Point mutants of a minibinder against an Aha1-like domain

The starting design was a 71-residue minibinder, modelled with its third strand paired to a strand of the target and its second helix lying across the adjoining sheet. The target was an Activator of Hsp90 ATPase homologue 1/2-like C-terminal domain-containing protein.

Target sequence: MTHPLDPLDPRDPRDPAHPAGPTGPIGPIGSIGAIEKGPVETRGNAYVRHYRLSFPQPVDKVWATVATSEGLRAWLAVAEPFEPRLGGAVGLQGEGRITAWDVERVAEYTVQGRGRVRFHLEPAHPTGTTVRFTHESDEATDPGWHARFERLVRAVADQGR

Starting design: MEELIRELKERYGVLTIEVRGLKIEGTYIDPEGEYKPFQYERESPEEFEEEIREIYESNRRRWERYYRRRR

Here is the predicted structure of the unmutated complex.
């Protein structure tokens, strides 16, 4: 019944050459402030980049960093003007407008020359926040979102405890 | 879609909702009692229907967890 395995088999799961990669669908468990890059998809002539971000902070803290001028300035760029409502102006390295405004759930900005960025916040249980981020644009080159999200993680952590 | 909106109003905290073309605007109350606006404008009927389903599922998940805790 028992098949003793070679404990030093190079295919051992402890082999550093084959790490489990980023934790799968349960990656946020035990991971605080995690950044998970998702697929890059093609939709017509656009590229859609996906990220999932996990925060230990509650939804209102995360919302403040992605859905206010002050919050965006802390990690992404100066965001002036910023009129928080459907159709409101958002100056985010280009002339933009808010195309979705669902307080503490969805903020979506469509910016001339940069495409559409969407933050979709969900409460994590028992605590915390998951953000599903998408960026749809006609650019094939990665705009460097991972580094920007590293700053976002710090900005959320720096908002009062 | 009309059934989802009805259920949102009856069970899942939507207090006001106005649909005009591909625009939806309203107010919901979350299970903690906070009032929150939601506003969307979509570019196609397919995107609009997808957004309504997303709103529905988001509200349903929060309220169903609340209902379970009360039971």
């Amino acid at each position: 019944m028992t098949h003793p395995l070679d404990p030093l088999d190079p295919r051992d799961p402890r082999d550093p050459a084959h790490p489990a990669g980023p934790t799968g669908p349960i990656g946020p468990i035990g991971s605080i402030g995690a950044i998970e890059k998702g697929p890059v998809e093609t939709r017509g002539n656009a590229y859609v980049r996906h990220y999932r971000l996990s925060f230990p902070q509650p939804v209102d803290k995360v919302w403040a960093t992605v859905a206010t001028s002050e919050g965006l300035r802390a990690w992404l760029a100066v965001a002036e003007p910023f009129e928080p409502r459907l159709g409101g102006a958002v100056g985010l390295q280009g002339e933009g407008r808010i195309t979705a405004w669902d307080v503490e759930r969805v903020a979506e900005y469509t910016v001339q020359g940069r495409g559409r960025v969407r933050f979709h916040l969900e409460p994590a249980h028992p605590t915390g926040t998951t953000v599903r981020f998408t960026h749809e644009s006609d650019e094939a080159t990665d705009p460097g979102w991972h580094a920007r999200f590293e700053r976002l993680v710090r900005a959320v952590a720096d908002q009062g405890r | 879609m009309e059934e989802l909106i009805r259920e949102l109003k009856e069970r899942y905290g939507v207090l006001t909702i106005e649909v005009r073309g591909l625009k939806i605007e309203g107010t919901y109350i979350d299970p903690e009692g906070e009032y929150k606006p939601f506003q969307y404008e979509r570019e196609s009927p397919e995107e609009f229907e997808e957004e309504i389903r997303e709103i529905y599922e988001s509200n349903r998940r929060r309220w169903e967890r609340y209902y379970r805790r009360r039971r």

Backbone hydrogen bonds joined binder Pro37, Gln39 and Glu41 to target Val103, Trp101 and Thr99, while the helix faced target Arg105, Arg116, Arg118 and Glu122. All structures and outcomes here are computed predictions, unverified by experiment. Each mutant was made from, and compared with, the best design so far, called the template.

1. The mutation p.Glu51Gln changed a helix 2 glutamate that formed a salt bridge with target Arg118. With it, the binder's predicted hold on the target loosened, and the template stayed. Gln51 still hydrogen-bonded to Arg118, but a neutral amide is probably a poorer partner for arginine than a carboxylate. Binder Ser58 also lost its hydrogen bond to target Arg105, and new salt bridges from binder Glu43 and Glu54 did not appear to compensate.

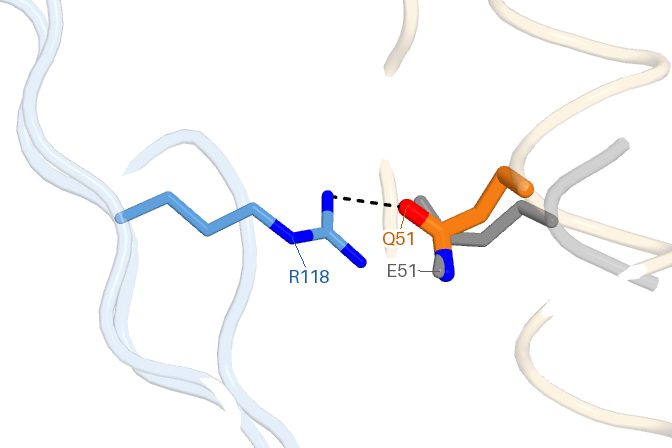
The p.Glu51Gln site beside target Arg118, with the old side chain gray, the new one orange and the target blue. Here and below, any dashes link polar atoms that lie close in one sampled model; the description keeps to bonds found in a majority of the models.

2. In p.Asp30Thr, threonine replaced a strand 2 aspartate that had no steady contact with the target. This mutant was predicted to be affinity-enhancing and became the template. Thr30 made no lasting contact either, and binder Glu34 now sat near the like-charged target Glu104, so the contacts did not explain the gain. Beta-branched threonine suits strands and may have steadied the binder's own sheet.

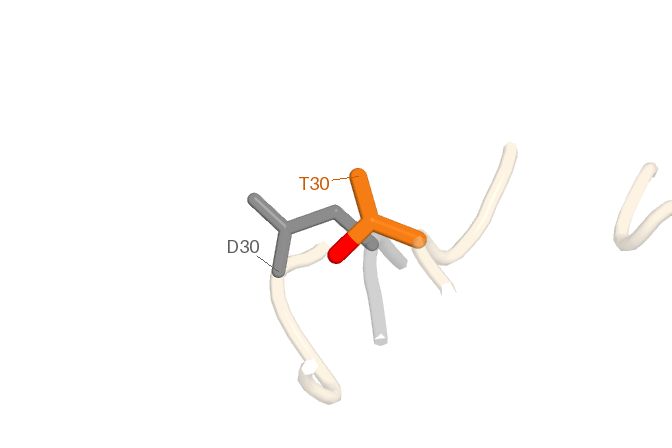
The p.Asp30Thr site, with no target residue near enough to draw.

3. The mutation p.Tyr40Arg replaced a strand 3 tyrosine that lay against target Ala100, Asp102 and Val106 and hydrogen-bonded to Asp102. Its computed effect on binding was negative, and it was dropped. Arg40 still touched Ala100 and Val106 and formed a salt bridge with Asp102, but its charge came close to target Arg118. That repulsion and the loss of the ring probably outweighed the new ion pair.

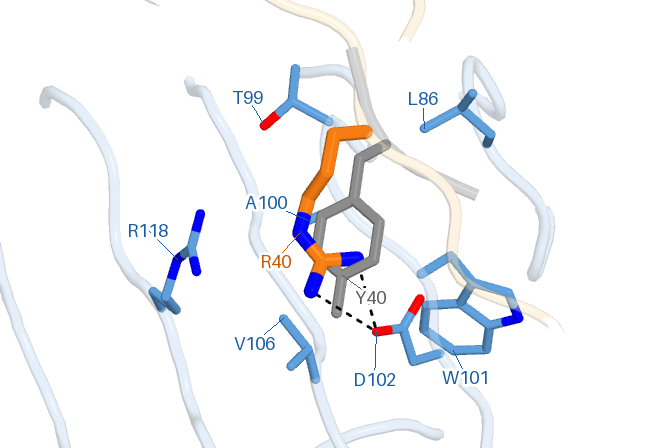
The p.Tyr40Arg site among target Ala100, Asp102, Val106 and Arg118.

4. In p.Gln39Arg, the strand 3 glutamine being replaced rested on target Leu86, hydrogen-bonded to its backbone, and paired main chain to main chain with target Trp101. The predicted hold loosened greatly, so Gln39 stayed. The mutant could not be placed reliably on the target, leaving its contacts unknown. A long cation may have been hard to accommodate near target Arg85.

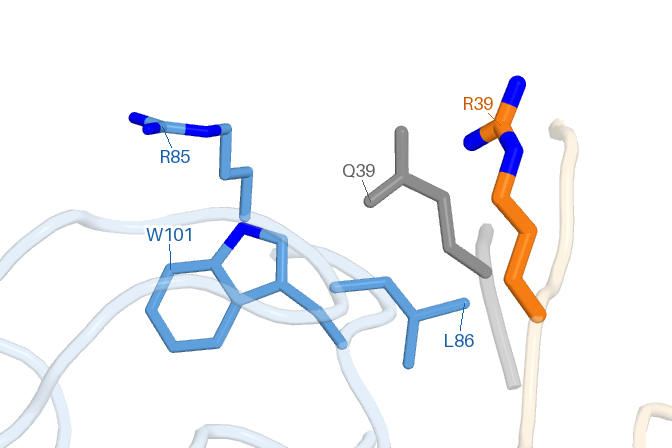
The p.Gln39Arg site with target Arg85, Leu86 and Trp101.

5. The mutation p.Gln39Gly removed the same side chain from beside target Leu86. It was modelled as roughly affinity-preserving, and the template was unchanged. Gly39 lost the Leu86 contacts but kept the backbone bond to target Trp101. Binder Glu25 took over from Glu41 against Leu86, and binder Tyr28 gained a hydrogen bond to target Asp102. The glutamine side chain thus seemed dispensable, suggesting that arginine's cost came from what it added.

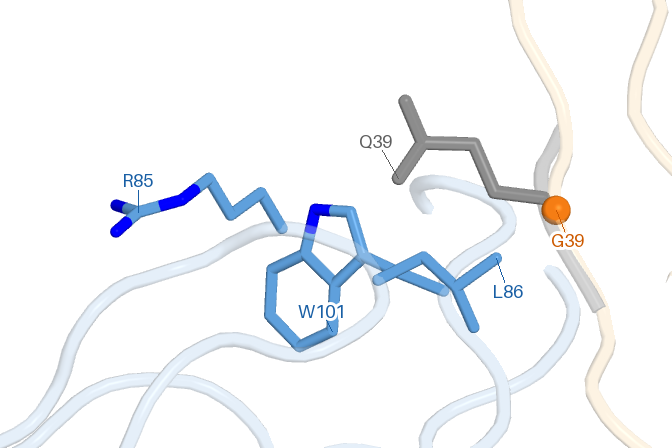
The p.Gln39Gly site with target Arg85, Leu86 and Trp101.

6. The mutation p.Ser58Ala took the hydroxyl off a helix 2 serine that touched target Arg105 and hydrogen-bonded to it. The predicted effect on binding was strongly negative, and serine was retained. Ala58 still touched Arg105 but could not form the bond. Since alanine usually favors helices and no other contact changed, the missing hydrogen bond was the likeliest cause.

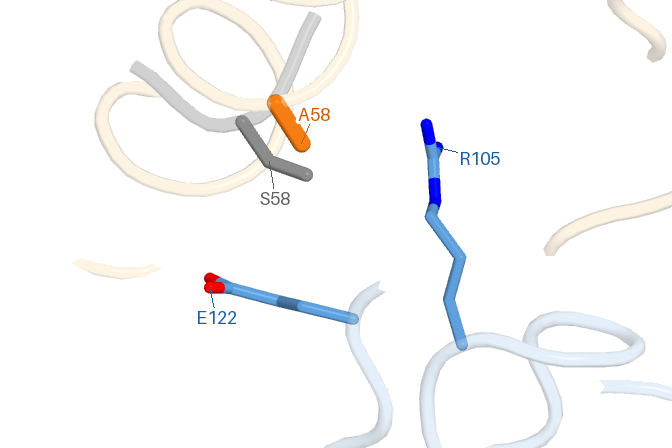
The p.Ser58Ala site with target Arg105 and Glu122.

7. In p.Phe38Arg, arginine replaced a strand 3 phenylalanine that leaned on target Asp102. The modelled hold became much weaker, and the mutant was set aside. Arg38 kept that contact and added a salt bridge to Asp102, but it also approached target Arg105. As at binder position 40, pairing with this aspartate brought a cation near a target arginine, which probably cost more than it returned.

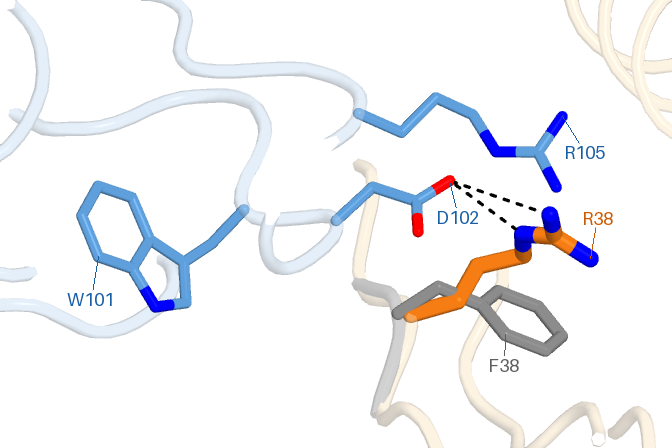
The p.Phe38Arg site with target Trp101, Asp102 and Arg105.

8. The mutation p.Glu41Tyr changed a strand 3 glutamate that touched target Leu86, formed a salt bridge with Arg97 and shared a backbone bond with Thr99. It was predicted to be sharply affinity-lowering and was not kept. Tyr41 preserved the Leu86 contact and the backbone bond, and binder Tyr28 gained a hydrogen bond to target Arg105. The salt bridge was gone, suggesting that charge mattered more here than extra surface.

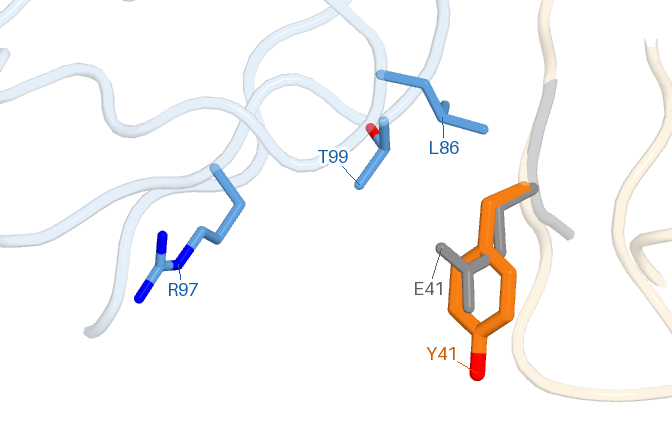
The p.Glu41Tyr site with target Leu86, Arg97 and Thr99.

9. In p.Phe38Met, methionine replaced the ring lying against target Asp102. The computed effect on binding was positive, and this mutant, which also carried Thr30, became the template. Met38 stayed against Asp102, while binder Tyr28 now packed against that aspartate and hydrogen-bonded to both it and target Arg105. A flexible, uncharged side chain may have let Tyr28 settle in without the repulsion that arginine brought.

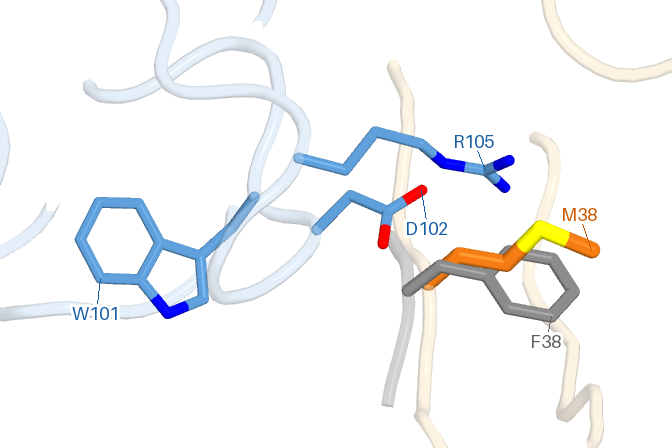
The p.Phe38Met site with target Trp101, Asp102 and Arg105.

10. The mutation p.Tyr40Asn put a short amide in place of the tyrosine that covered target Ala100 and Val106 and bonded to Asp102. The predicted hold loosened drastically, so Tyr40 stayed. No trustworthy binding arrangement emerged for this mutant. Asparagine was probably too small and polar to cover the nonpolar patch, which even arginine had still reached.

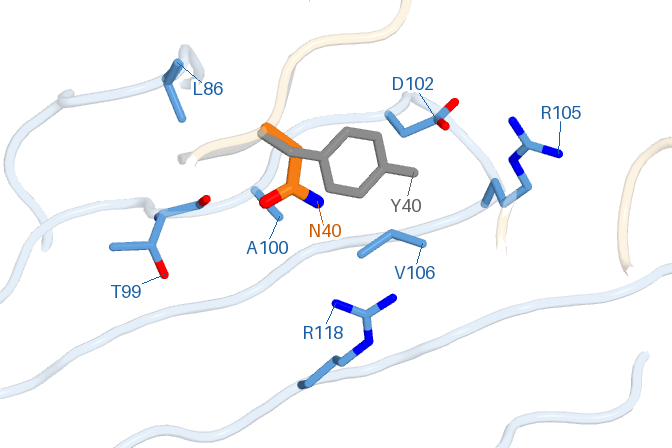
The p.Tyr40Asn mutant laid onto the template's pose, near target Ala100, Asp102, Val106 and Arg118.

11. In p.Arg42Tyr, the residue changed was a loop arginine that hydrogen-bonded to the backbone of target Thr99 and formed a salt bridge with Glu108, while lying near target Arg116 and Arg118. The mutant was modelled as affinity-lowering and was dropped. Tyr42 found no stable partner, although binder Lys23 gained a contact with target Leu86. The arginine's bonds were apparently worth more than relief from the nearby positive charges.

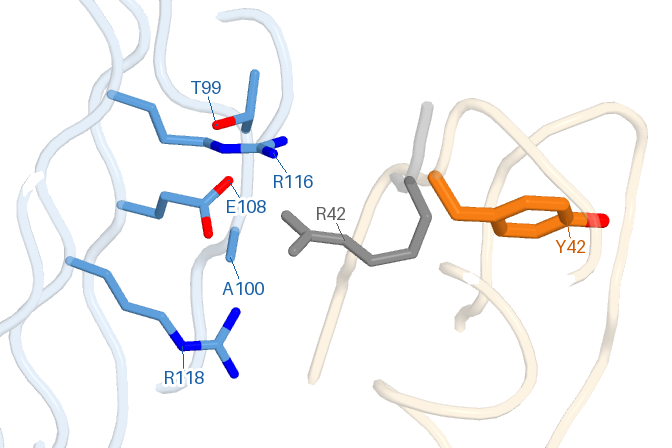
The p.Arg42Tyr site with target Thr99, Glu108, Arg116 and Arg118.

12. The mutation p.Arg42Ile swapped the same arginine, the partner of target Thr99 and Glu108, for a branched hydrocarbon. The predicted effect on binding was strongly negative, and Arg42 remained. Ile42 also failed to engage the target. Despite some new contacts elsewhere, binder Lys36 lost its salt bridge to target Glu104 and binder Tyr40 its packing against target Asp102. This disturbance along the strand may explain why isoleucine fared worse than tyrosine.

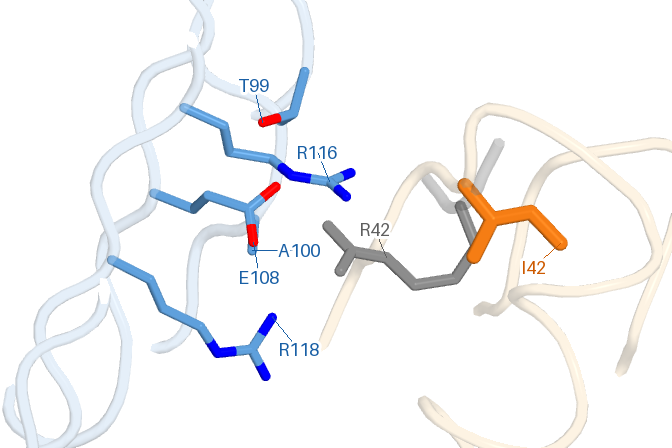
The p.Arg42Ile site with target Thr99, Glu108, Arg116 and Arg118.

13. In p.Arg62Tyr, tyrosine replaced a helix 2 arginine that formed a salt bridge with target Glu122, rested on Pro123 and sat near Arg105. The computed hold slackened greatly, and the template stood. Tyr62 kept only the Pro123 contact, and binder Tyr28 no longer packed against target Asp102. Again, losing an ion pair seemed to outweigh removing a like-charge contact.

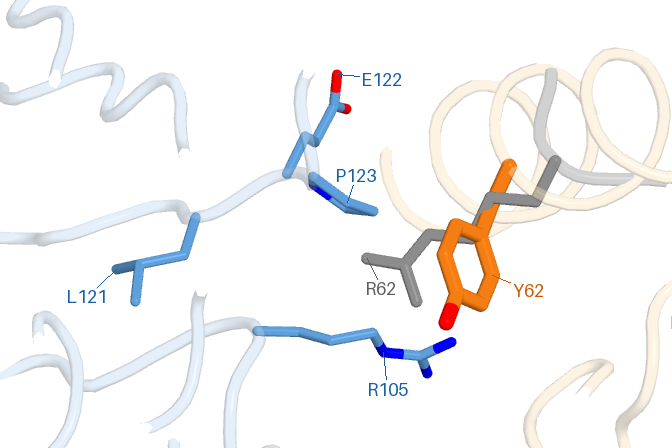
The p.Arg62Tyr site with target Arg105, Leu121, Glu122 and Pro123.

14. The mutation p.Glu51Gln recurred, now alongside Thr30 and Met38, neutralizing the salt-bridge partner of target Arg118. It was again predicted to be affinity-lowering and was discarded. Gln51 made a hydrogen bond instead, and binder Glu54 picked up a salt bridge to Arg118. The same result on two templates suggested that a neighboring acid could not stand in for Glu51.

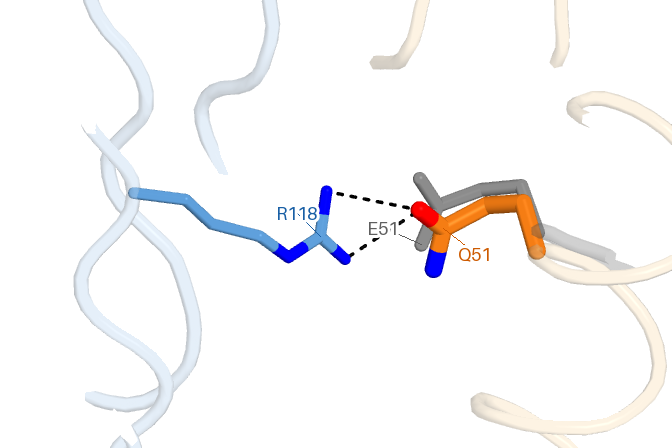
The p.Glu51Gln site with target Arg118.

15. In p.Tyr40Lys, lysine replaced the tyrosine seated on target Ala100, Asp102 and Val106. The modelled effect on binding was severely negative, and tyrosine was kept. The complex was too uncertain to assign contacts. Lysine offered neither ring nor hydroxyl and may have put positive charge near target Arg118. With arginine and asparagine, it pointed to a need for a broad, neutral side chain here.

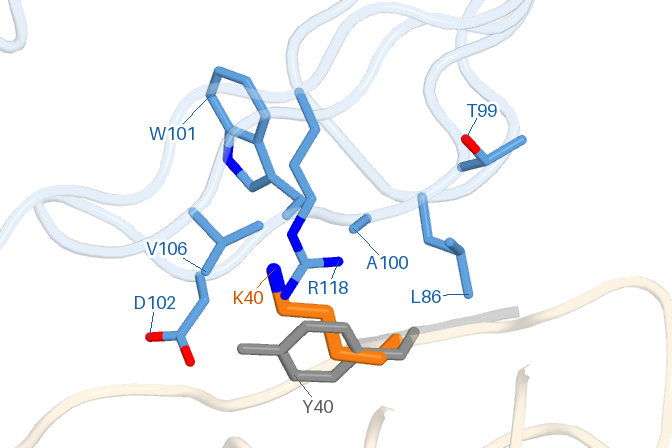
The p.Tyr40Lys mutant laid onto the template's pose, near target Ala100, Asp102, Val106 and Arg118.

16. The mutation p.Pro37Arg changed a strand 3 proline that, in this template, only grazed target Trp101, Asp102 and Val103. The predicted hold was essentially unchanged, and the mutation was not carried forward. Arg37 brushed the same residues just as lightly, which probably explains the tolerance. Binder Arg62 lost both its salt bridge to target Glu122 and its closeness to target Arg105, changes that may have partly cancelled.

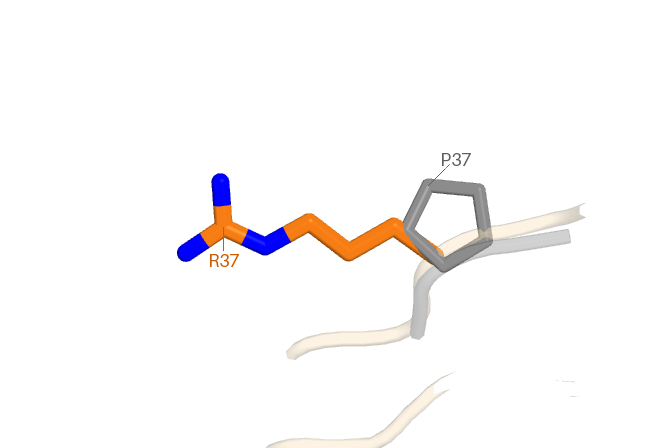
The p.Pro37Arg site, with no target residue near enough to draw.

The best design overall was mutant 9, carrying p.Asp30Thr and p.Phe38Met. Its predicted binding was far better than that of the start, and its interface was modelled with confidence.

Final design: MEELIRELKERYGVLTIEVRGLKIEGTYITPEGEYKPMQYERESPEEFEEEIREIYESNRRRWERYYRRRR

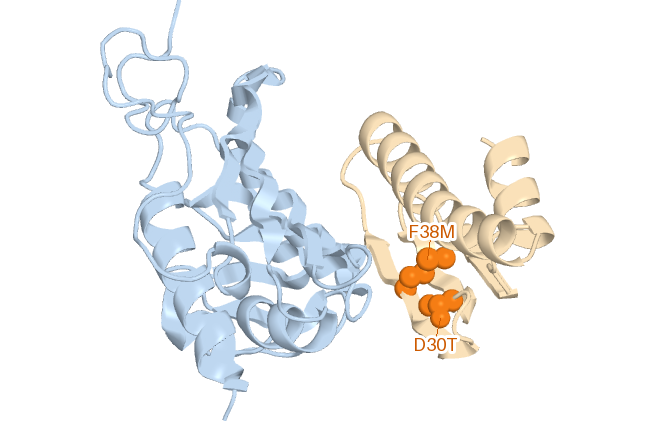
The final complex, with the target pale blue, the binder pale orange, and binder Thr30 and Met38 as orange spheres.

For this target, the predictions favored a binder strand paired with the backbone of target Thr99 and Trp101. On that strand they favored tyrosine at 40, covering target Ala100 and Val106 and bonding to Asp102, and flexible, neutral methionine at 38, with binder Tyr28 reaching target Asp102 and Arg105. Away from the interface, threonine was preferred to aspartate at 30.

Around this center they favored matched polar partners: binder acids at 41 and 51 for target Arg97 and Arg118, binder arginines at 42 and 62 for target Glu108 and Glu122, and a small hydroxyl at 58 for target Arg105. Binder position 37 tolerated arginine and 39 tolerated glycine. The predictions argued against cations at 38, 39 or 40, even with target Asp102 in reach, against shrinking Tyr40, and against trading the matched polar residues for uncharged or more hydrophobic ones.